# Side-chain substitutions in a nanobody designed against a putative acyl carrier protein

The target is a putative acyl carrier protein from Termititenax, possibly a single domain of the full protein. The site is a largely helical surface with adjoining loops, where hydrophobic side chains lie among acidic ones.

Target sequence: MSIKETIQKTIKEHFAAFYKKPLAPGDNLFAQGVLDSMGIVGLITYLEEKLQAVIEPEDITEENFATIETIAALVQKKIK

Starting nanobody (VHH): QVQLQESGGGLVQAGGSLRLSCVASGRISSDDVMVWFRQAPGKERKFVAAIEGDETEFAESVKGRFTISRDNAKNTVHLQMNSLKPEDTAVYYCHSFNLKAQQHYWGKGTQVTVSS

Residues are numbered sequentially along each chain, not by an antibody scheme. All structures and binding effects here are computed and await experimental testing.

In the starting model, CDR2 lies against target M38, V41 and G42, and CDR3 against target F30, I40, I60 and their neighbors. Framework residues R45 and K46 form salt bridges with target E58 and E48, respectively. Every substitution is in the binder, and each variant is compared with the template, the best design up to that point.

## 1. T56D and L99R

T56 in CDR2 grazes target M38, while L99 in CDR3 packs against target F30, I40, T61 and E62. The pair is strongly disfavored by the calculation. D56 stays peripheral. R99 keeps target F30 and forms a salt bridge with E62 but leaves I40 and T61, and the ion pair may be poor compensation for that packing.

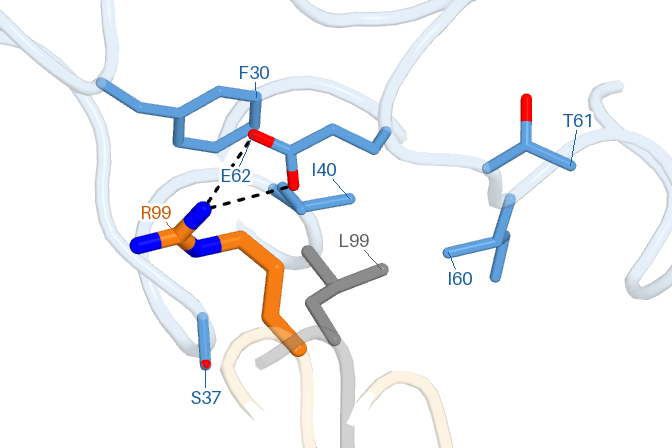
L99R beside target F30, I40, T61 and E62, with the old side chain gray, the new one orange and target residues blue. In every panel, a dashed line is a polar contact in that particular model; the text follows the consensus of the predictions, so the two can differ.

## 2. F97P

F97 in CDR3 rests on target I60. Proline here ranks far worse. It makes no persistent target contact, although binder L99 now reaches target I60. Losing the aromatic surface and constraining the backbone could both contribute.

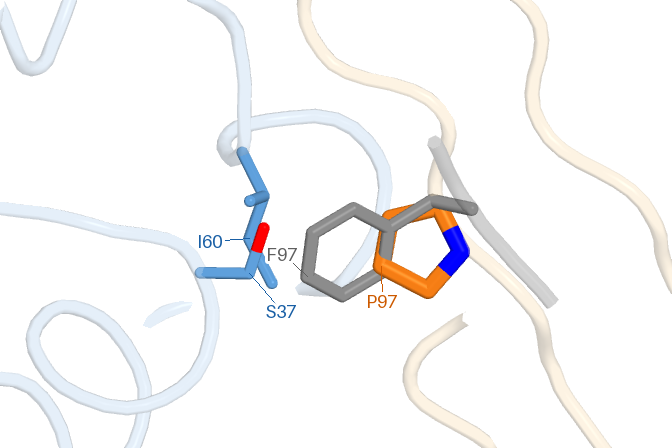
F97P near target S37 and I60.

## 3. A50M and H104V

A50 in CDR2 contacts target M38 and V41, and H104 in CDR3 lies against target I60 and hydrogen-bonds to its backbone. The variant underperforms badly in silico. No reliable binding pose emerges, so explanations are tentative: methionine may crowd a tight space, and valine has no side-chain group for hydrogen bonding.

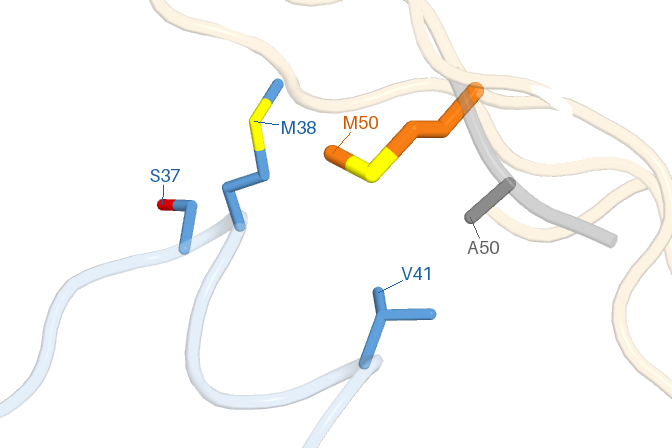
A50M near target S37, M38 and V41.

## 4. T56L and F97N

These substitutions replace T56, at the edge of target M38, and F97, on target I60. Together they are predicted to be highly deleterious. The complex cannot be modelled with confidence. In light of variant 2, removal of the phenyl ring is the likelier cause, though it is not isolated here.

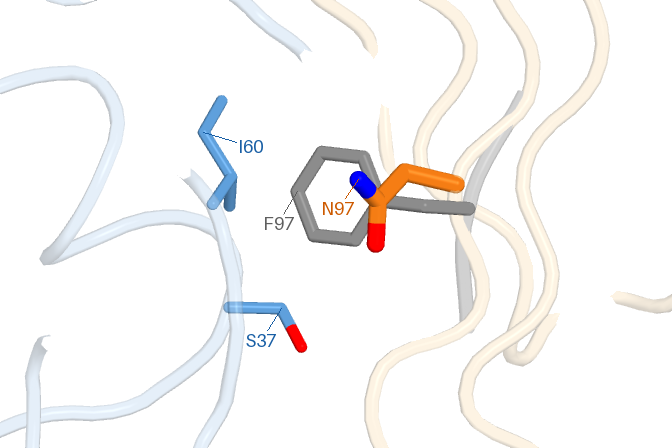
F97N near target S37 and I60.

## 5. V33S and L99F

V33 in CDR1 lightly touches target S37, M38 and V41, and L99 sits against target F30, I40, T61 and E62. This variant ranks worse. S33 no longer reaches target V41, F99 loses target T61, and binder H95 leaves target P57. A rigid ring may fit less well than leucine, but the smaller, polar serine could also be responsible.

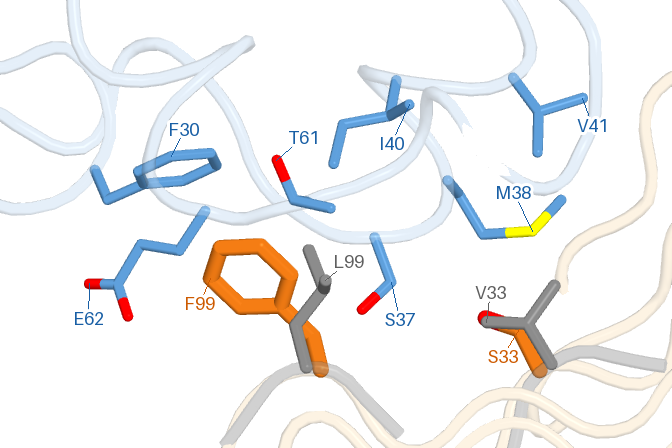
L99F and V33S with target F30, S37, M38, I40, T61 and E62.

## 6. E52M and H95F

E52 in CDR2 contacts target M38, and H95 in CDR3 contacts target P57. The combination is predicted to be neutral, so the template stands. Both new residues keep these partners, while binder A50 loses target M38 and binder H104 stops packing on target I60. Added hydrophobicity brings no evident net gain.

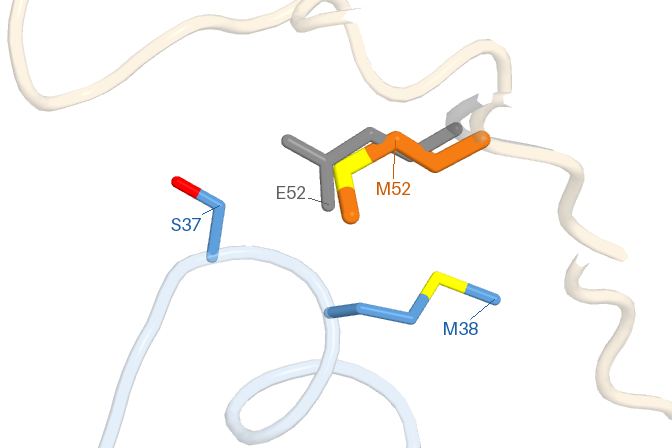
E52M beside target S37 and M38.

## 7. E52I and H104W

E52 lies on target M38, and H104 supplies the hydrogen bond to the target I60 backbone. The calculation strongly disfavors this pair. I52 and W104 retain the packing, but the hydrogen bond disappears and binder E44 comes close to the like-charged target E56. The lost bond and the repulsion are both plausible costs.

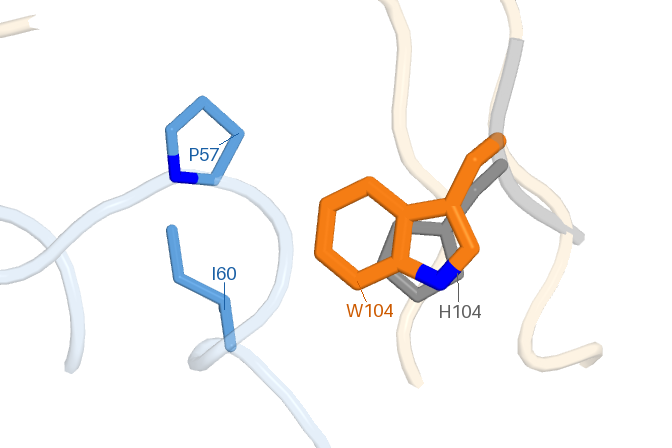
H104W beside target P57 and I60.

## 8. E52R and H104Q

The same two residues are replaced, E52 on target M38 and H104 on target I60. The variant outperforms the template in silico, and both substitutions are carried forward.

R52 keeps target M38 and adds a salt bridge with target D36, a natural partner for a positive charge. Q104 preserves the hydrogen bond to the target I60 backbone, though not the packing. Binder L99 gains a backbone hydrogen bond to target S37, while contacts with target F30, M38 and P57 are lost by binder L99, A50 and H95, respectively. The new polar interactions probably outweigh these losses, but neither substitution can be credited alone.

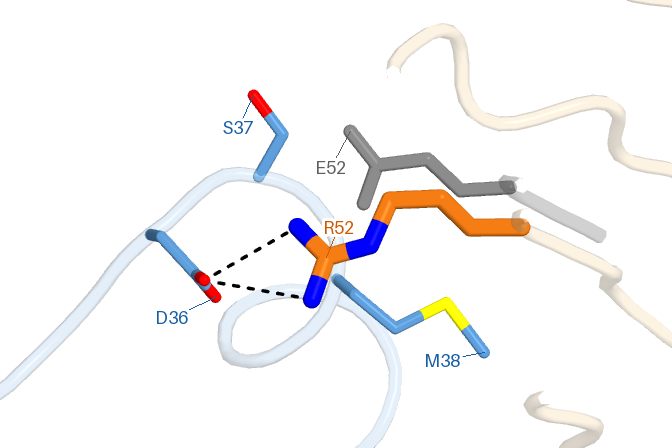
E52R with target D36, S37 and M38.

## 9. E57L and Q104N

E57 in CDR2 lies across target V41 and G42, and Q104 bonds to the target I60 backbone. The pair is disfavored by the calculation. L57 trades target G42 for M38, and several framework contacts drop away. N104 has no stable partner, suggesting that an amide one methylene shorter cannot reach the backbone.

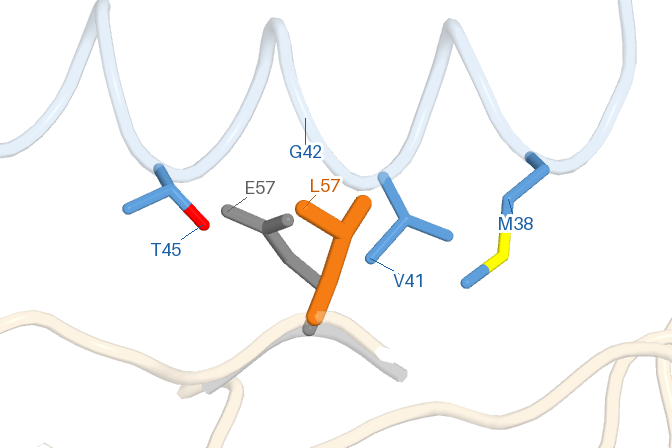
E57L with target M38, V41, G42 and T45.

## 10. R52H and L99E

R52 pairs with target D36 and touches M38, while L99 packs against target I40 and T61 and makes a backbone hydrogen bond to S37. These substitutions are predicted to be deleterious. H52 loses the salt bridge, and E99 retains only a backbone bond to target S37. New contacts from binder A101 and Q102 apparently do not offset this, and glutamate is probably ill suited to a greasy patch bordered by target E62.

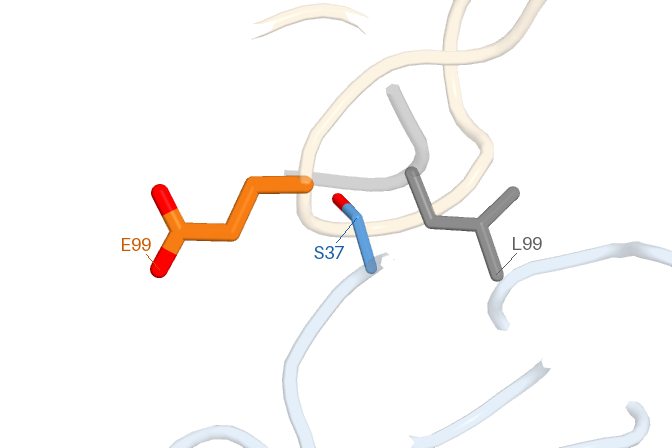
L99E near target S37, with the old binder superimposed on the new pose.

## 11. V33I and E55D

In the current template, V33 contacts target S37 and M38, and E55 in CDR2 also contacts M38. The variant underperforms in silico. Both new side chains keep their partners, but binder F37, F47 and F97 lose target I60, I44 and V41, respectively. Even conservative changes may shift the seating of the binder.

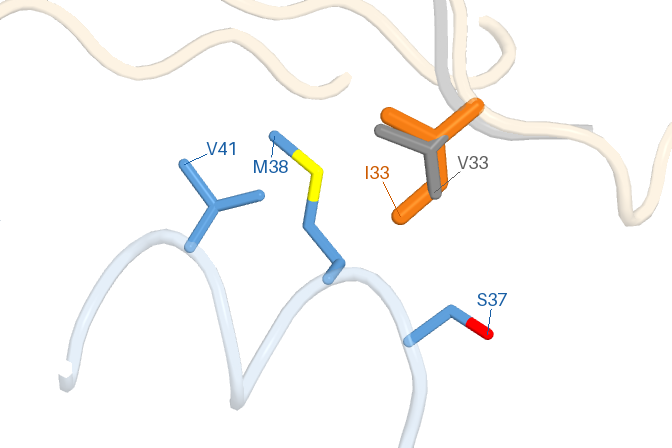
V33I with target S37, M38 and V41.

## 12. L99I

L99 touches target I40 and T61, with its backbone bonded to target S37. Isoleucine is favored by the calculation and enters the template. I99 keeps these interactions and extends its packing to target F30, S37, I60 and E62. Binder Q102 gains a hydrogen bond to target E62, although binder F37 leaves target I60. Because the two side chains are isomers, the gain likely reflects shape, with β-branching better matching this patch.

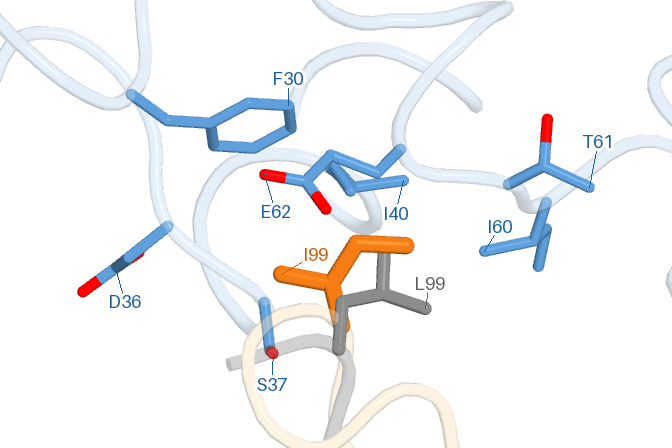
L99I among target F30, S37, I40, I60, T61 and E62.

## 13. T56I

T56 makes only glancing contact with target M38. Isoleucine ranks about the same and is not retained. It is just as peripheral, which suggests that T56 contributes little and that its partner substitutions mattered more in variants 1 and 4.

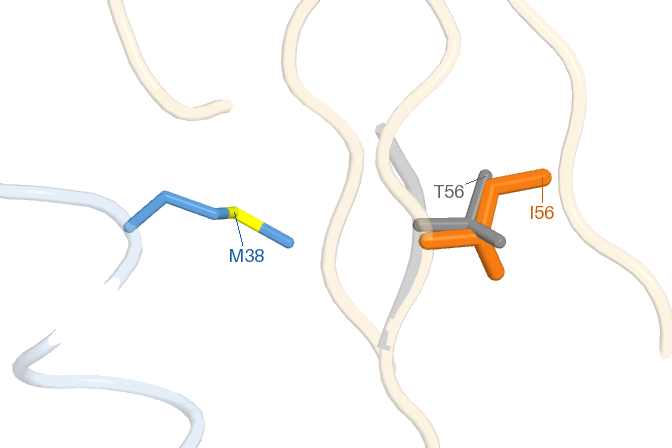
T56I near target M38.

## 14. A50G and K100A

A50 packs against target V41, and K100 in CDR3 skims target S37. This variant ranks better and becomes the template. G50 and A100 touch the target only lightly, but binder F37 gains target E56 and I60, and binder E57 forms a hydrogen bond with target T45. Binder I99 gives up its packing on target S37 and I60. Removing bulk may let the surfaces settle together, although the two substitutions are not tested separately.

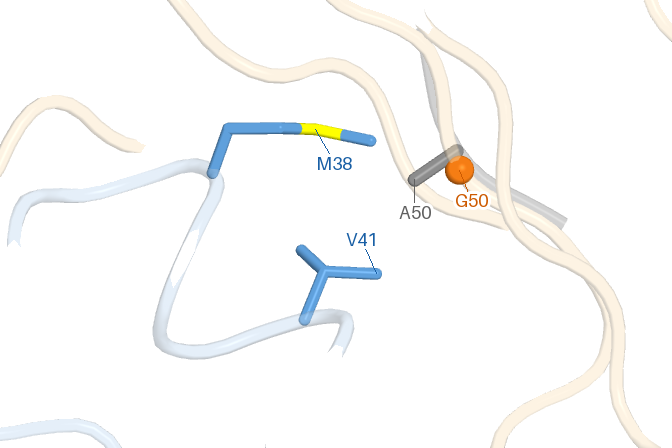
A50G near target M38 and V41.

## 15. E55R and F58Y

E55 rests on target M38, and F58 in CDR2 brushes target T45. The predicted effect is strongly deleterious. R55 and Y58 keep the same partners, while binder F37 loses target E56 and binder I99 regains target I60. These small shifts do not explain so large a drop.

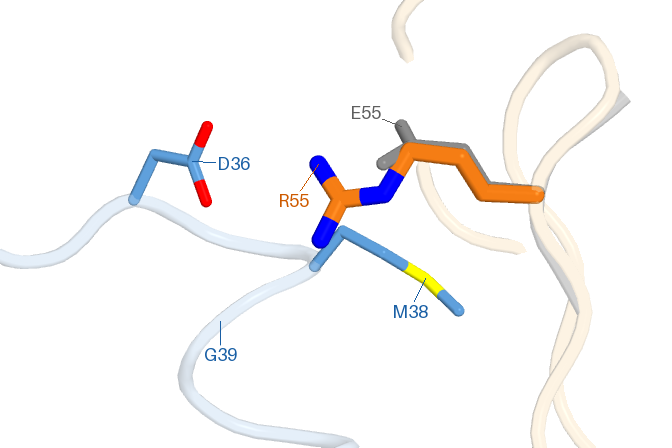
E55R with target D36, M38 and G39.

## 16. G53N

G53 in CDR2 has no lasting contact with the target. Asparagine is neutral in the calculation, and glycine stays. N53 likewise finds no partner, consistent with a position outside the interface.

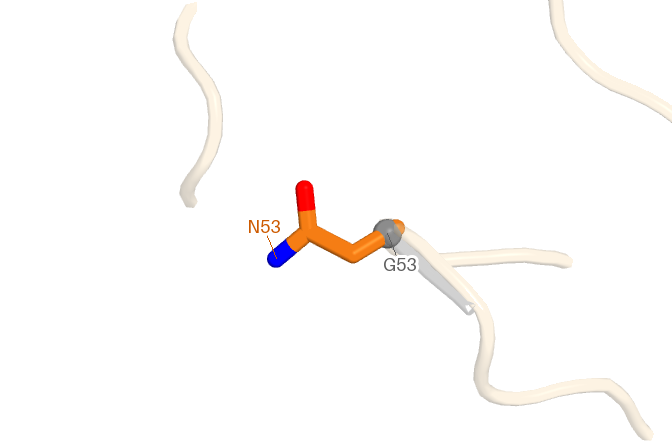
G53N, with no target residue close enough to be drawn.

## 17. F97W

F97 now packs against target S37, I40, V41 and I60. Tryptophan ranks far worse. W97 keeps these contacts and even adds a hydrogen bond to the target S37 backbone, while binder I99 exchanges target T61 for S37. The contacts alone do not account for the penalty, but the larger indole may overfill the space.

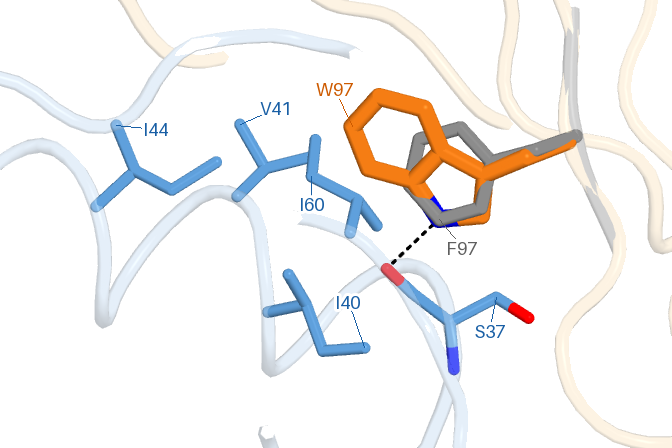
F97W among target S37, I40, V41, I44 and I60.

## 18. E55L and E57H

E55 contacts target M38, while E57 lies along target V41, G42 and T45 and hydrogen-bonds to T45. The variant underperforms by a wide margin in silico. L55 and H57 reproduce all these interactions, leaving the result unexplained by contacts. Loss of negative charge from CDR2 is one possibility.

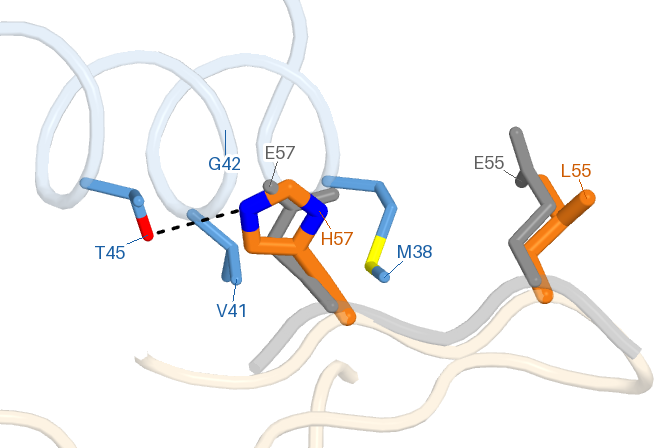
E57H and E55L with target M38, V41, G42 and T45.

## 19. G53N and E55R

G53 is clear of the target, and E55 lies against target M38. The combination is disfavored by the calculation. N53 remains unengaged, R55 touches target M38 without forming a salt bridge, and binder E57 loses its hydrogen bond to target T45. Since G53N alone is neutral, E55R is the probable cause, perhaps because it brings a positive charge near binder R52.

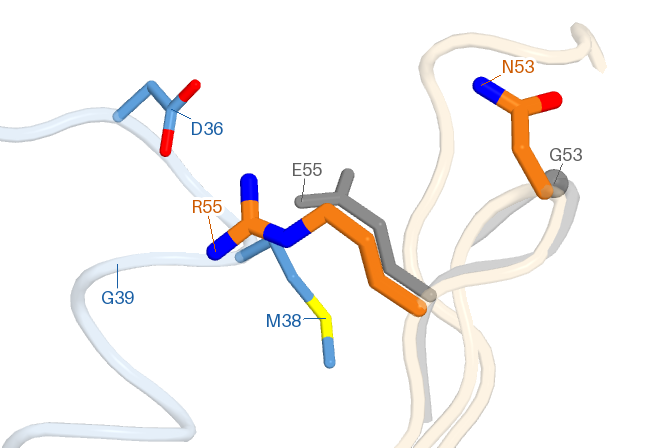
E55R and G53N near target D36, M38 and G39.

## Final design and interface preferences

The best design is variant 14, which carries A50G, E52R, L99I, K100A and H104Q. It ranks far better than the starting nanobody, and its interface is predicted with confidence.

Final sequence: QVQLQESGGGLVQAGGSLRLSCVASGRISSDDVMVWFRQAPGKERKFVAGIRGDETEFAESVKGRFTISRDNAKNTVHLQMNSLKPEDTAVYYCHSFNIAAQQQYWGKGTQVTVSS

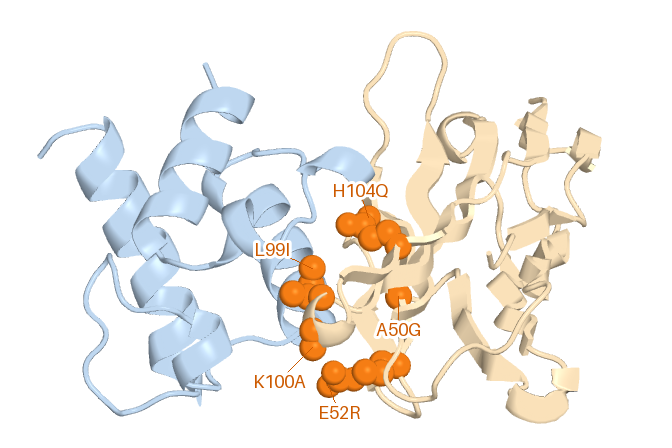
The final complex, with the target pale blue, the binder pale orange and side chains that differ from the start shown as orange spheres.

The predictions favor a closely fitted hydrophobic center. Binder position 97 prefers phenylalanine against target I40, V41 and I60, and position 99 prefers isoleucine against target F30, I40 and T61. Framework residues F37, F47 and W106 extend the packing, and R45 and K46 pair with target E58 and E48, though none of these binder positions was varied.

Around this center, the calculations favor polar groups with the reach to meet specific partners: arginine at binder position 52 for target D36, glutamine at 104 for the target I60 backbone, and glutamate at 57 for target T45. Small residues at binder positions 50 and 100 are also favored. These preferences all rest on paired substitutions and are less certain. Binder positions 53 and 56 appear tolerant.

The predictions argue against proline, asparagine or tryptophan at binder position 97 and, more tentatively, against charged or aromatic residues at 99, bulk at 50 and loss of the hydrogen bond at 104. Every variant that replaces binder E55 also ranks worse, including those with arginine, so even on this acidic target, positive charge appears useful only where it finds a partner.